# Side-chain substitutions in a minibinder against an RRM domain

A proline, set in a loop among lysines, marked one edge of the binding site, which continued across the neighbouring β-strands. The target was an RRM domain-containing protein from Gnathostomata, and the binder was a helical protein of 79 residues. All structures and binding outcomes described here were predicted by computer rather than measured.

Target sequence: MVRDPRVGRIWTKSKELDLPIPKFKVDEQYVGPVPPKQVTFAKLNDNVREEFLRDMCKKYGEVEEVKILYNPKNKKHLGIAKVVFATVKGAKETVQHLHSTSVMGNIIHVVLDTKGA

Starting binder: GSDEDLEDIAEILPIARMIGKQMPDKEALKYVIEIIEEIIDILEDMADEIDDDDDEDELEEYLEEAEEIYEEMAEELDS

Folding the sequences together gives this model.
């Protein structure tokens, strides 16, 4: 019954009080949930590389980080990438404009990395 | 090296879970399941190669996480 004592207590968030913004207890050196600046791309053509992805995303905001995920063993492109923007707006606009669009022949998926979705 | 592979796997797993949960279609769930199956195979192969009990425990934790994600996505696919 008892949960890990290091974990903040989040199972009562916003249920009884109808608070507009619940406070979360941070875990592990710790910032509570913030609006996301990180976007995940999925179903990318394996010709989509970091430079191309950065150029595509910079239209929507300043890009801080781009990382393509590869199969650790054979190093094959997994069709997944992470892009971190300087602003939440850049991340949101990227999702809005690119989700379900065709890039290099693939219809890609783009989602915000959210904690409350 | 295997340390770099584990760091990659540790990053892939939560992203795969997020993709499966946030995308509304069955095709995305199947896509995530295929990735997770590959990760499980890799973790099992790495576990076969390890002689150190401490490293084996770490791999088992990742394998359990990957199996949880697989079950969650498979259950969602059935719903």
């Amino acid at each position: 019954m008892v949960r890990d004592p290091r974990v903040g207590r989040i199972w009562t968030k916003s249920k009884e009080l109808d608070l507009p913004i619940p406070k979360f207890k941070v875990d592990e050196q710790y910032v509570g949930p913030v609006p996301p600046k990180q976007v995940t791309f999925a179903k990318l053509n394996d010709n989509v590389r970091e430079e191309f992805l950065r150029d595509m995303c910079k239209k929507y905001g300043e890009v801080e980080e781009v990382k393509i995920l590869y199969n650790p063993k054979n190093k094959k492109h997994l069709g997944i990438a992470k892009v971190v923007f300087a602003t939440v707006k850049g991340a949101k606009e990227t999702v809005q404009h690119l989700h379900s669009t065709s890039v290099m022949g693939n219809i890609i998926h783009v989602v915000l990395d959210t904690k409350g979705a | 090296g295997s340390d770099e592979d584990l760091e990659d796997i540790a990053e892939i797993l939560p992203i795969a879970r997020m993709i499966g949960k946030q995308m509304p279609d069955k095709e995305a769930l199947k896509y995530v399941i295929e990735i997770i199956e590959e990760i499980i195979d890799i973790l099992e192969d790495m576990a076969d190669e390890i002689d150190d009990d401490d490293d084996e425990d770490e791999l088992e934790e990742y394998l359990e996480e990957a199996e949880e994600i697989y079950e969650e996505m498979a259950e969602e696919l059935d719903s």

Initially, the binder's first two helices lay across the target's strands and reached its Pro72 loop. Each round altered the running best, at first the starting binder, and was compared with it. All substitutions refer to the binder.

## Round 1: Met18 to Phe, Tyr31 to Gln, Ile42 to Tyr

For this variant, the predicted strength of binding grew, and all three substitutions were kept. In helix 1, Phe18 extended methionine's contacts to the target's Val111 and Leu112. In helix 2, Gln31 preserved tyrosine's hydrogen bonds to the target backbone at Lys43, Leu78 and Gly79 but lost Ile80, while Tyr42 stayed against the target's Pro72 and Lys73. The broader reach of Phe18 may have helped, although it was not tested alone.

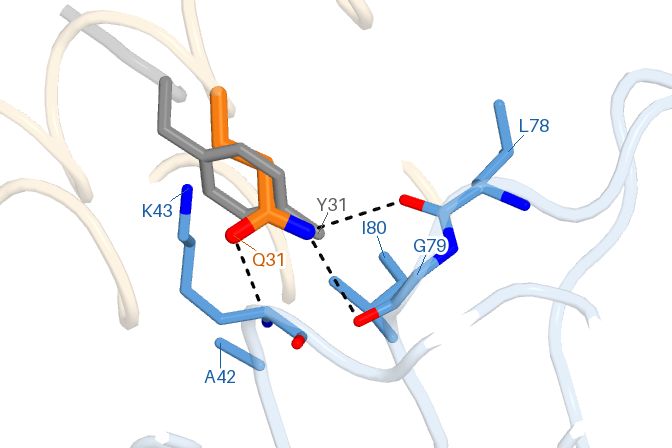
Tyr31 to Gln near target Lys43, Leu78, Gly79 and Ile80, with the old side chain gray, the new one orange and target residues blue. Each close-up shows one of several predicted models, with close polar atoms joined by dashes; the text follows the consensus of the predictions, so the two can differ.

## Round 2: Asp8 to Glu, Gln31 to Phe

This pair was predicted to outperform the running best and was carried forward. The longer Glu8, in helix 1, settled against the target's Pro72. Phe31 gave up the backbone hydrogen bonds and instead covered the target's Ala42, Lys43, Leu78, Gly79 and Ile80. Burying this largely nonpolar patch plausibly repaid the loss.

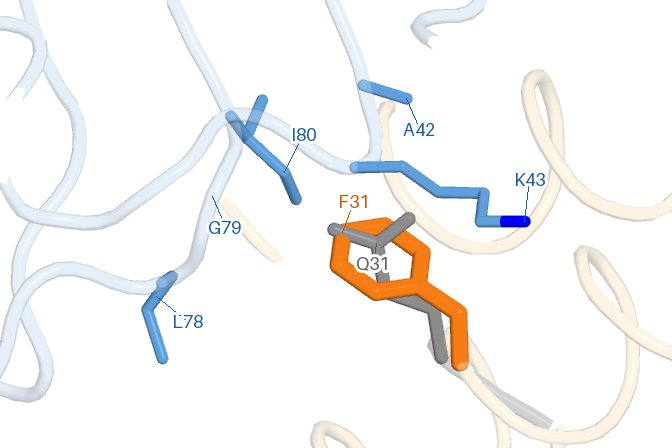
Gln31 to Phe beside target Ala42, Lys43, Leu78, Gly79 and Ile80.

## Round 3: Asp25 to Glu, Glu27 to Asp, Tyr42 to Asp

The modelled complex bound more tightly than the running best and replaced it. Glu25, in the loop after helix 1, only grazed the target's His109, like its predecessor. Asp27, in helix 2, retained the salt bridge to the target's Lys43 and added a hydrogen bond to His109. Asp42 exchanged contact with the target's Pro72 for a hydrogen bond to Asn71. Either new bond could have contributed.

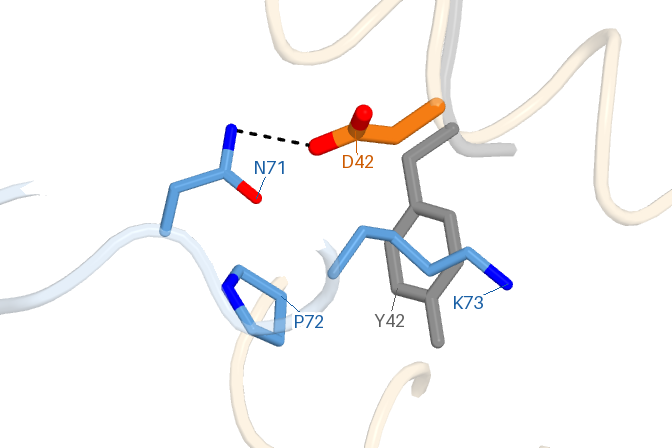
Tyr42 to Asp beside target Asn71, Pro72 and Lys73.

## Round 4: Glu11 to Val

Placed in the running best, Glu11 to Val seemed inconsequential for predicted binding and was not adopted. This helix 1 position lost its salt bridge to the target's Lys67, valine found no lasting partner, and the binder shifted. The bridge was apparently dispensable in this setting.

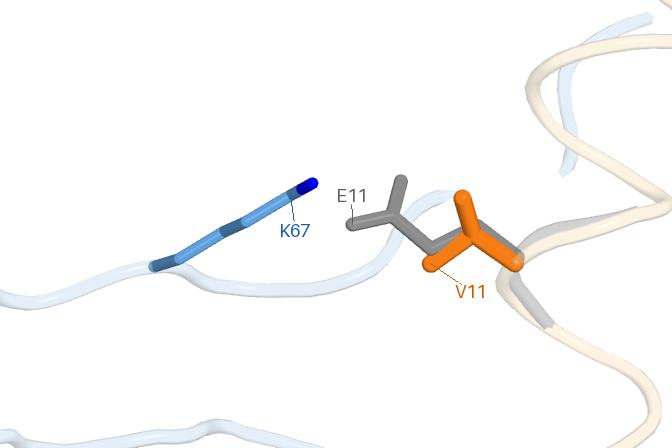
Glu11 to Val near target Lys67, with the old binder laid onto the new pose.

## Round 5: Ile15 to Thr

With Ile15 to Thr, the complex was predicted to be tighter, and the substitution was retained. Threonine, in helix 1, maintained contact with the target's Leu69 and hydrogen-bonded to Lys82, which also gained a salt bridge from the binder's Glu11. A small side chain offering both methyl and hydroxyl groups probably suited this boundary between nonpolar and charged surface.

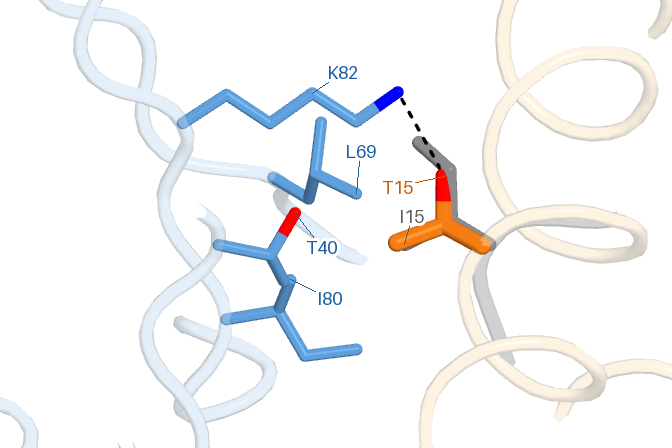
Ile15 to Thr among target Thr40, Leu69, Ile80 and Lys82.

## Round 6: Ile12 to Val, Met46 to Gln

For this variant, the computed interface bound far worse, and both substitutions were discarded. Val12, in helix 1, still touched the target's Leu78. In helix 2, Gln46 lost methionine's contact with the target's Lys73, whose salt bridge moved from binder Glu49 to Asp45. Reduced nonpolar burial may have mattered, but these modest changes hardly explained so large a drop.

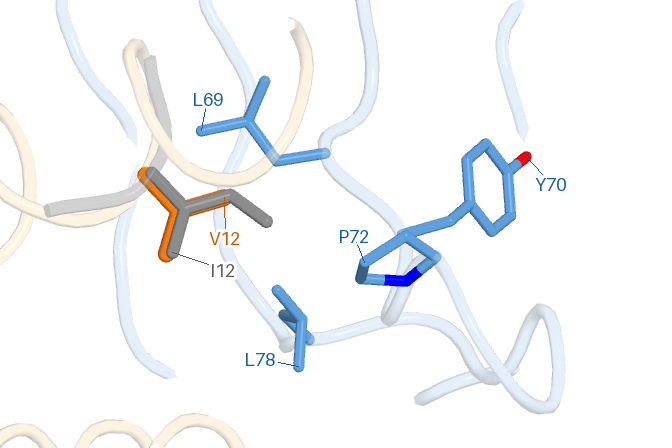
Ile12 to Val near target Leu69, Tyr70, Pro72 and Leu78.

## Round 7: Ile9 to Met, Glu25 to Asp, Phe31 to Gln

Predicted binding strength shrank sharply, and the set was rejected. Met9, in helix 1, kept its predecessor's contact with the target's Pro72, while Asp25 took over the His109 hydrogen bond from binder Asp27. Gln31 recovered its backbone hydrogen bonds but left the target's Ala42 and Ile80. Losing the ring was a plausible cause, consistent with round 2, although glutamine had been accommodated in round 1 as a replacement for tyrosine.

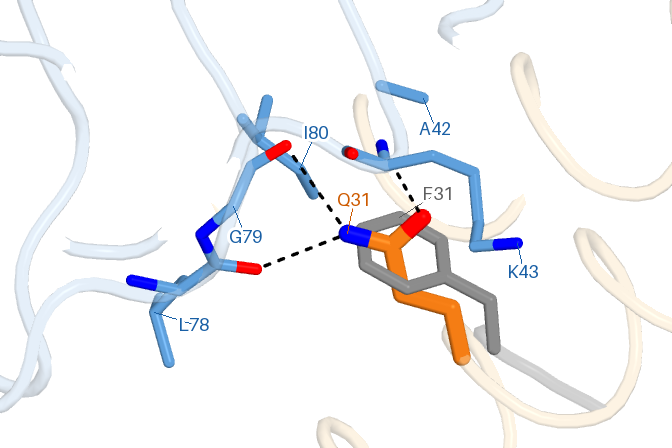
Phe31 to Gln beside target Ala42, Lys43, Leu78, Gly79 and Ile80.

## Round 8: Pro14 to Ser, Met23 to Leu, Ile35 to Val, Asp42 to Ala

These substitutions together surpassed the running best in the prediction, and all were kept. Ser14, like proline, made no lasting target contact, though it may have regularized helix 1. Leu23, in the loop, preserved contacts with the target's His109 and Val111, and Val35, in helix 2, kept Ile80 but lost Leu78. Ala42 stayed against the target's Lys73 while the Asn71 hydrogen bond passed to binder Glu38. The binder's Glu8 also gained a salt bridge to target Lys67. No single cause could be separated.

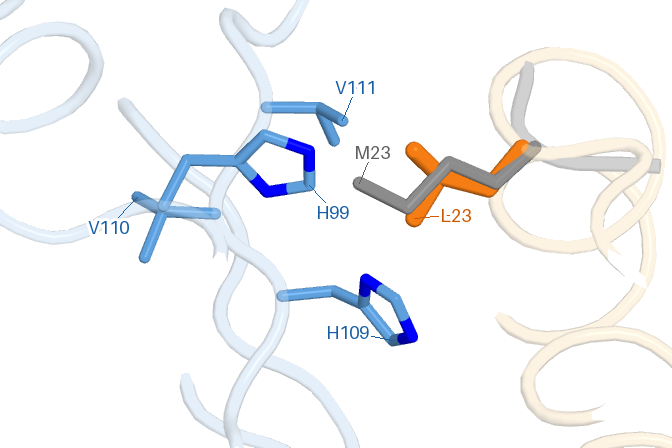
Met23 to Leu near target His99, His109, Val110 and Val111.

## Round 9: Met46 to Tyr

The Tyr46 variant was predicted to bind about as tightly as the running best, which stayed unchanged. Tyrosine lay against the target's Lys73, as methionine had, and hydrogen-bonded to its backbone, but the binder's Ala42 lost touch with that lysine. The gain and loss may have cancelled.

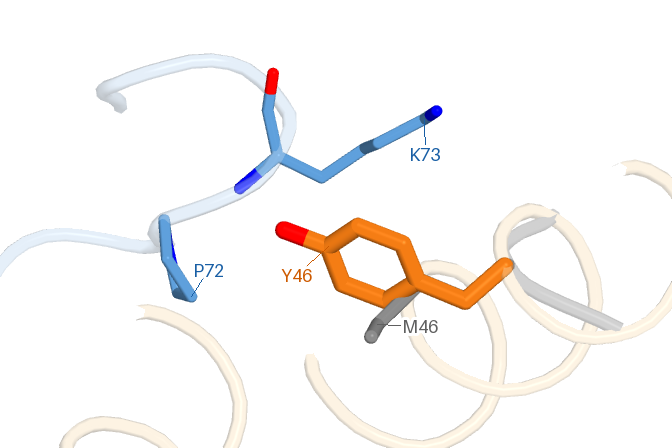
Met46 to Tyr beside target Pro72 and Lys73, with the old binder laid onto the new pose.

## Round 10: Lys30 to Arg, Glu38 to Asp, Met46 to Tyr

These helix 2 substitutions appeared to matter little for modelled binding and were set aside. Position 30 had no stable target partner either way, and Tyr46 repeated its Lys73 contacts. The shorter Asp38 no longer rested against the target's Lys76 and Leu78, but kept the Lys76 salt bridge and a backbone hydrogen bond with Asn71, which perhaps sufficed.

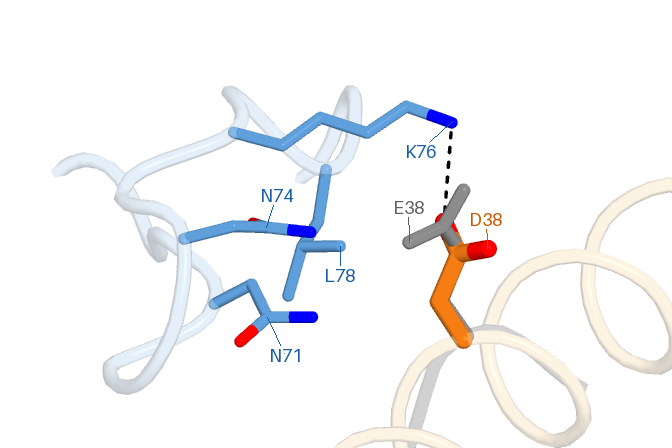
Glu38 to Asp near target Asn71, Asn74, Lys76 and Leu78.

## Round 11: Asp27 to Gln, Ile39 to Thr

The resulting complex was expected to be no different in strength from the running best, and the pair was dropped. Neutral Gln27 lost the links to the target's Lys43 and His109, while Thr39, in helix 2, lost a marginal contact with Leu78. A new hydrogen bond between binder Glu38 and target Asn74 may have compensated.

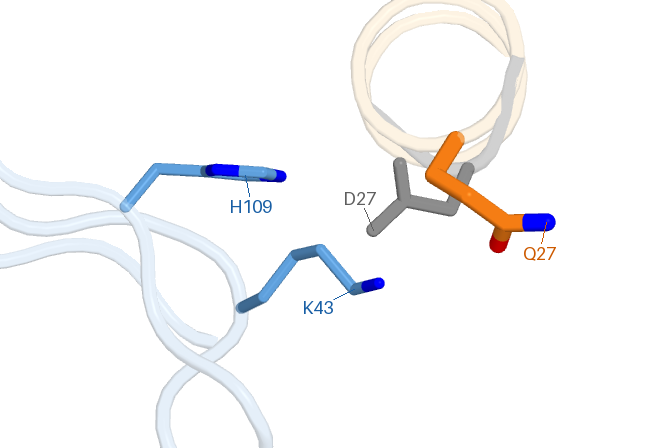
Asp27 to Gln near target Lys43 and His109.

## Round 12: Ile19 to Leu

With Ile19 to Leu, the predicted interface bound no differently, so isoleucine stayed. Both isomers, in helix 1, covered the target's Thr40, Ala42 and Ile80, suggesting that nonpolar bulk mattered more than branching.

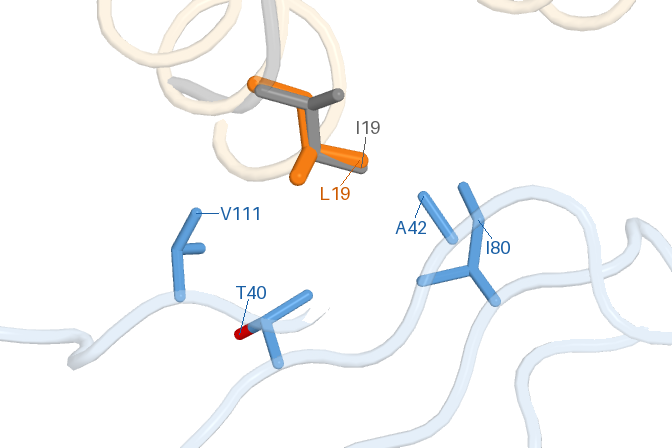
Ile19 to Leu against target Thr40, Ala42, Ile80 and Val111.

## Round 13: Glu8 to Phe, Glu25 to Gln, Phe31 to Glu, Ala42 to Met

Computed binding strength fell steeply for this variant, which was discarded. Phe8 traded the salt bridge with the target's Lys67 for packing along Lys67, Leu69, Tyr70 and Pro72. Gln25 remained peripheral, and Met42 reached the target's Pro72. Glu31, however, retained only Lys43 among the ring's partners. A charge beside the vacated nonpolar patch may have outweighed the added packing.

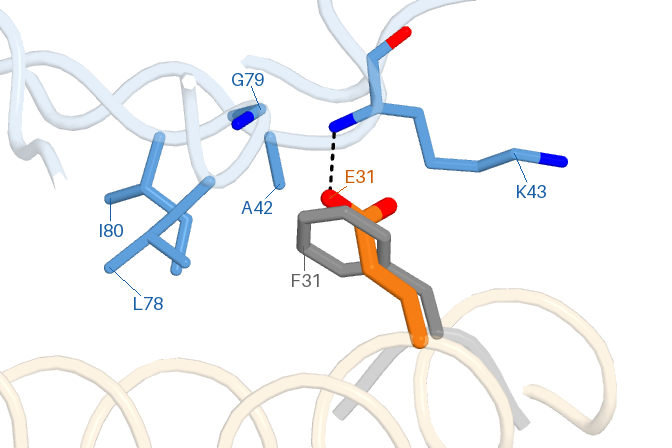
Phe31 to Glu beside target Ala42, Lys43, Leu78, Gly79 and Ile80.

## Round 14: Ile19 to Leu, Leu59 to Ile, Glu76 to Lys

This set roughly matched the running best in predicted binding and was not retained. Leu19 again reproduced isoleucine's contacts. Binder positions 59 and 76, in helix 3, had no lasting contact with the target before or after, which probably explained why even a charge reversal was tolerated.

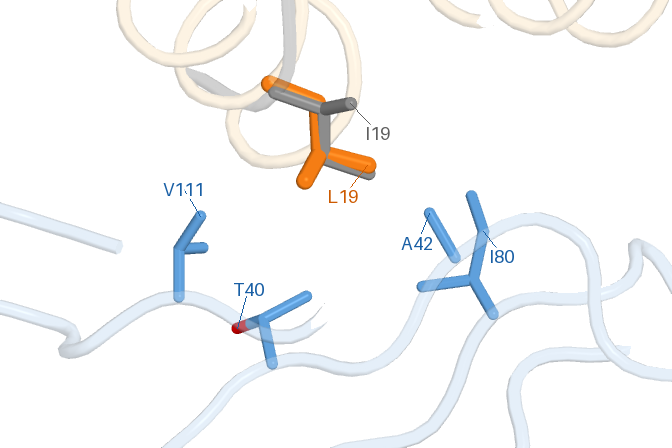
Ile19 to Leu near target Thr40, Ala42, Ile80 and Val111.

## Round 15: Glu38 to Asp

The modelled Asp38 complex held about as tightly as the running best, so glutamate remained. Aspartate kept a backbone hydrogen bond with the target's Asn71 but lost Leu78 and, this time, the Lys76 salt bridge. That bridge apparently contributed little, although binder Phe31 regained Leu78 and may have offset the loss.

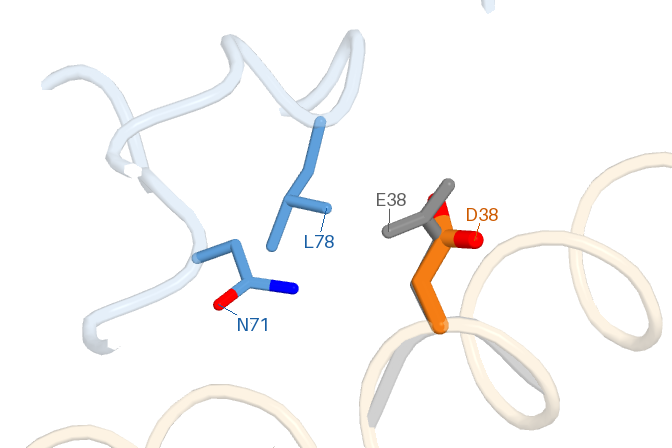
Glu38 to Asp near target Asn71 and Leu78, with the old binder laid onto the new pose.

## Round 16: Gln22 to His

Gln22 to His seemed neutral for predicted binding and was not adopted. In helix 1, glutamine had only brushed the target's Val111, and histidine brushed Val111 and Thr114. Neither appeared engaged enough to matter.

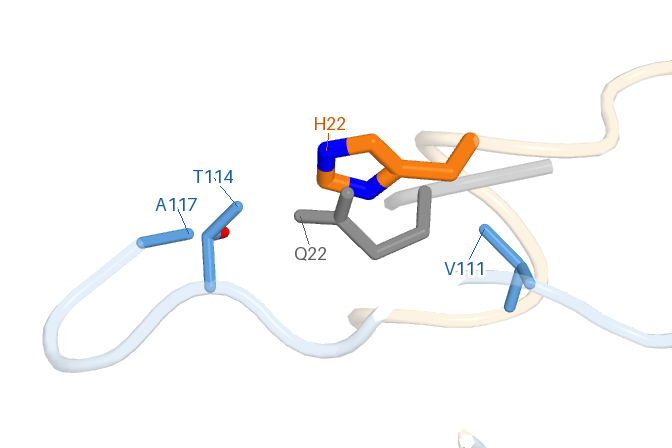
Gln22 to His near target Val111, Thr114 and Ala117.

## Round 17: Glu8 to Val, Ile19 to Gln, Phe31 to Leu

This complex was predicted to be far looser than the running best and was rejected. The variant could not be placed reliably, so its contacts were unknown. It removed the binder's Glu8 salt bridge and altered both residues covering the target's Ala42 and Ile80. Making one polar and the other smaller may have undermined the nonpolar centre.

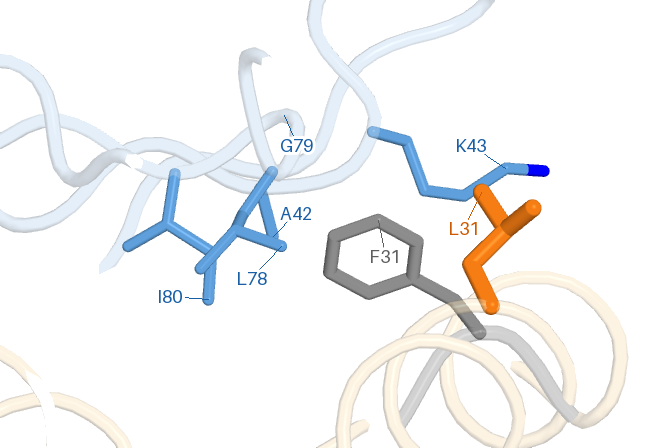
Phe31 to Leu near target Ala42, Lys43 and Ile80, with the variant laid onto the earlier design's pose.

## Round 18: Asp5 to Trp, Thr15 to Tyr, Phe18 to Tyr

With these helix 1 substitutions, the modelled interface bound worse, and none was kept. Trp5 stayed against the target's Pro72. Tyr15 spread across more of the target's strands but hydrogen-bonded to Asp113 instead of Lys82, while Tyr18 left Val111 and bonded to the backbone of Leu112 and Thr114. The salt bridges from binder Glu8 to target Lys67 and from binder Glu11 to target Lys82 disappeared. The added bulk may have disturbed this charged edge.

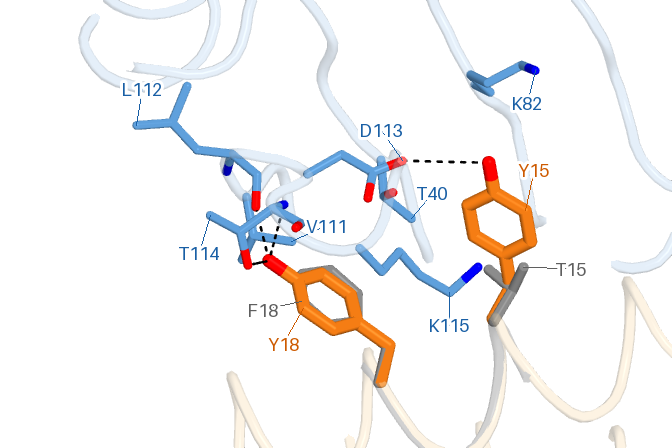
Thr15 to Tyr and Phe18 to Tyr near target Lys82, Val111, Leu112, Asp113 and Thr114.

## The final design

The best design overall came from round 8 and combined the substitutions retained in rounds 1, 2, 3, 5 and 8. It was predicted to bind far better than the starting binder, with a confidently modelled interface.

Final binder: GSDEDLEEIAEILSTARFIGKQLPEKDALKFVIEVIEEIIDALEDMADEIDDDDDEDELEEYLEEAEEIYEEMAEELDS

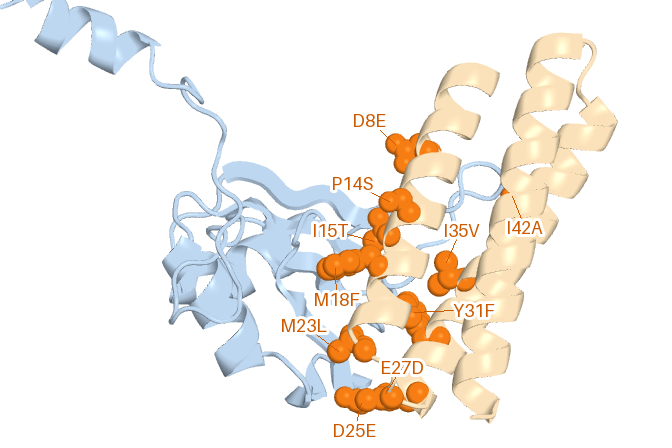
The final complex, with the target pale blue, the binder pale orange and side chains differing from the start as orange spheres.

## What the target wanted from a binder

The predictions favored a nonpolar centre over the target's Ala42 and Ile80, supplied by the binder's Phe31 and either isoleucine or leucine at position 19, with Val35 alongside. Every variant that replaced Phe31 fared far worse, although each carried other substitutions. The favored design also had Phe18 and Leu23 against the target's Val111, and Ile12 against Leu69 and Leu78. The clearest individual preference was for threonine over isoleucine at binder position 15, where it hydrogen-bonded to the target's Lys82.

At the rim, acidic binder residues 8, 11, 27, 38 and 49 complemented the target's lysines, though several individual salt bridges could be lost without predicted cost. Methionine or tyrosine at position 46 served equally against the target's Lys73. With the caution owed to combined substitutions, the predictions argued against smaller or polar replacements in the centre, against pairing Val12 with Gln46, and against crowding helix 1 with bulky aromatics at positions 5 and 15 together with Tyr18.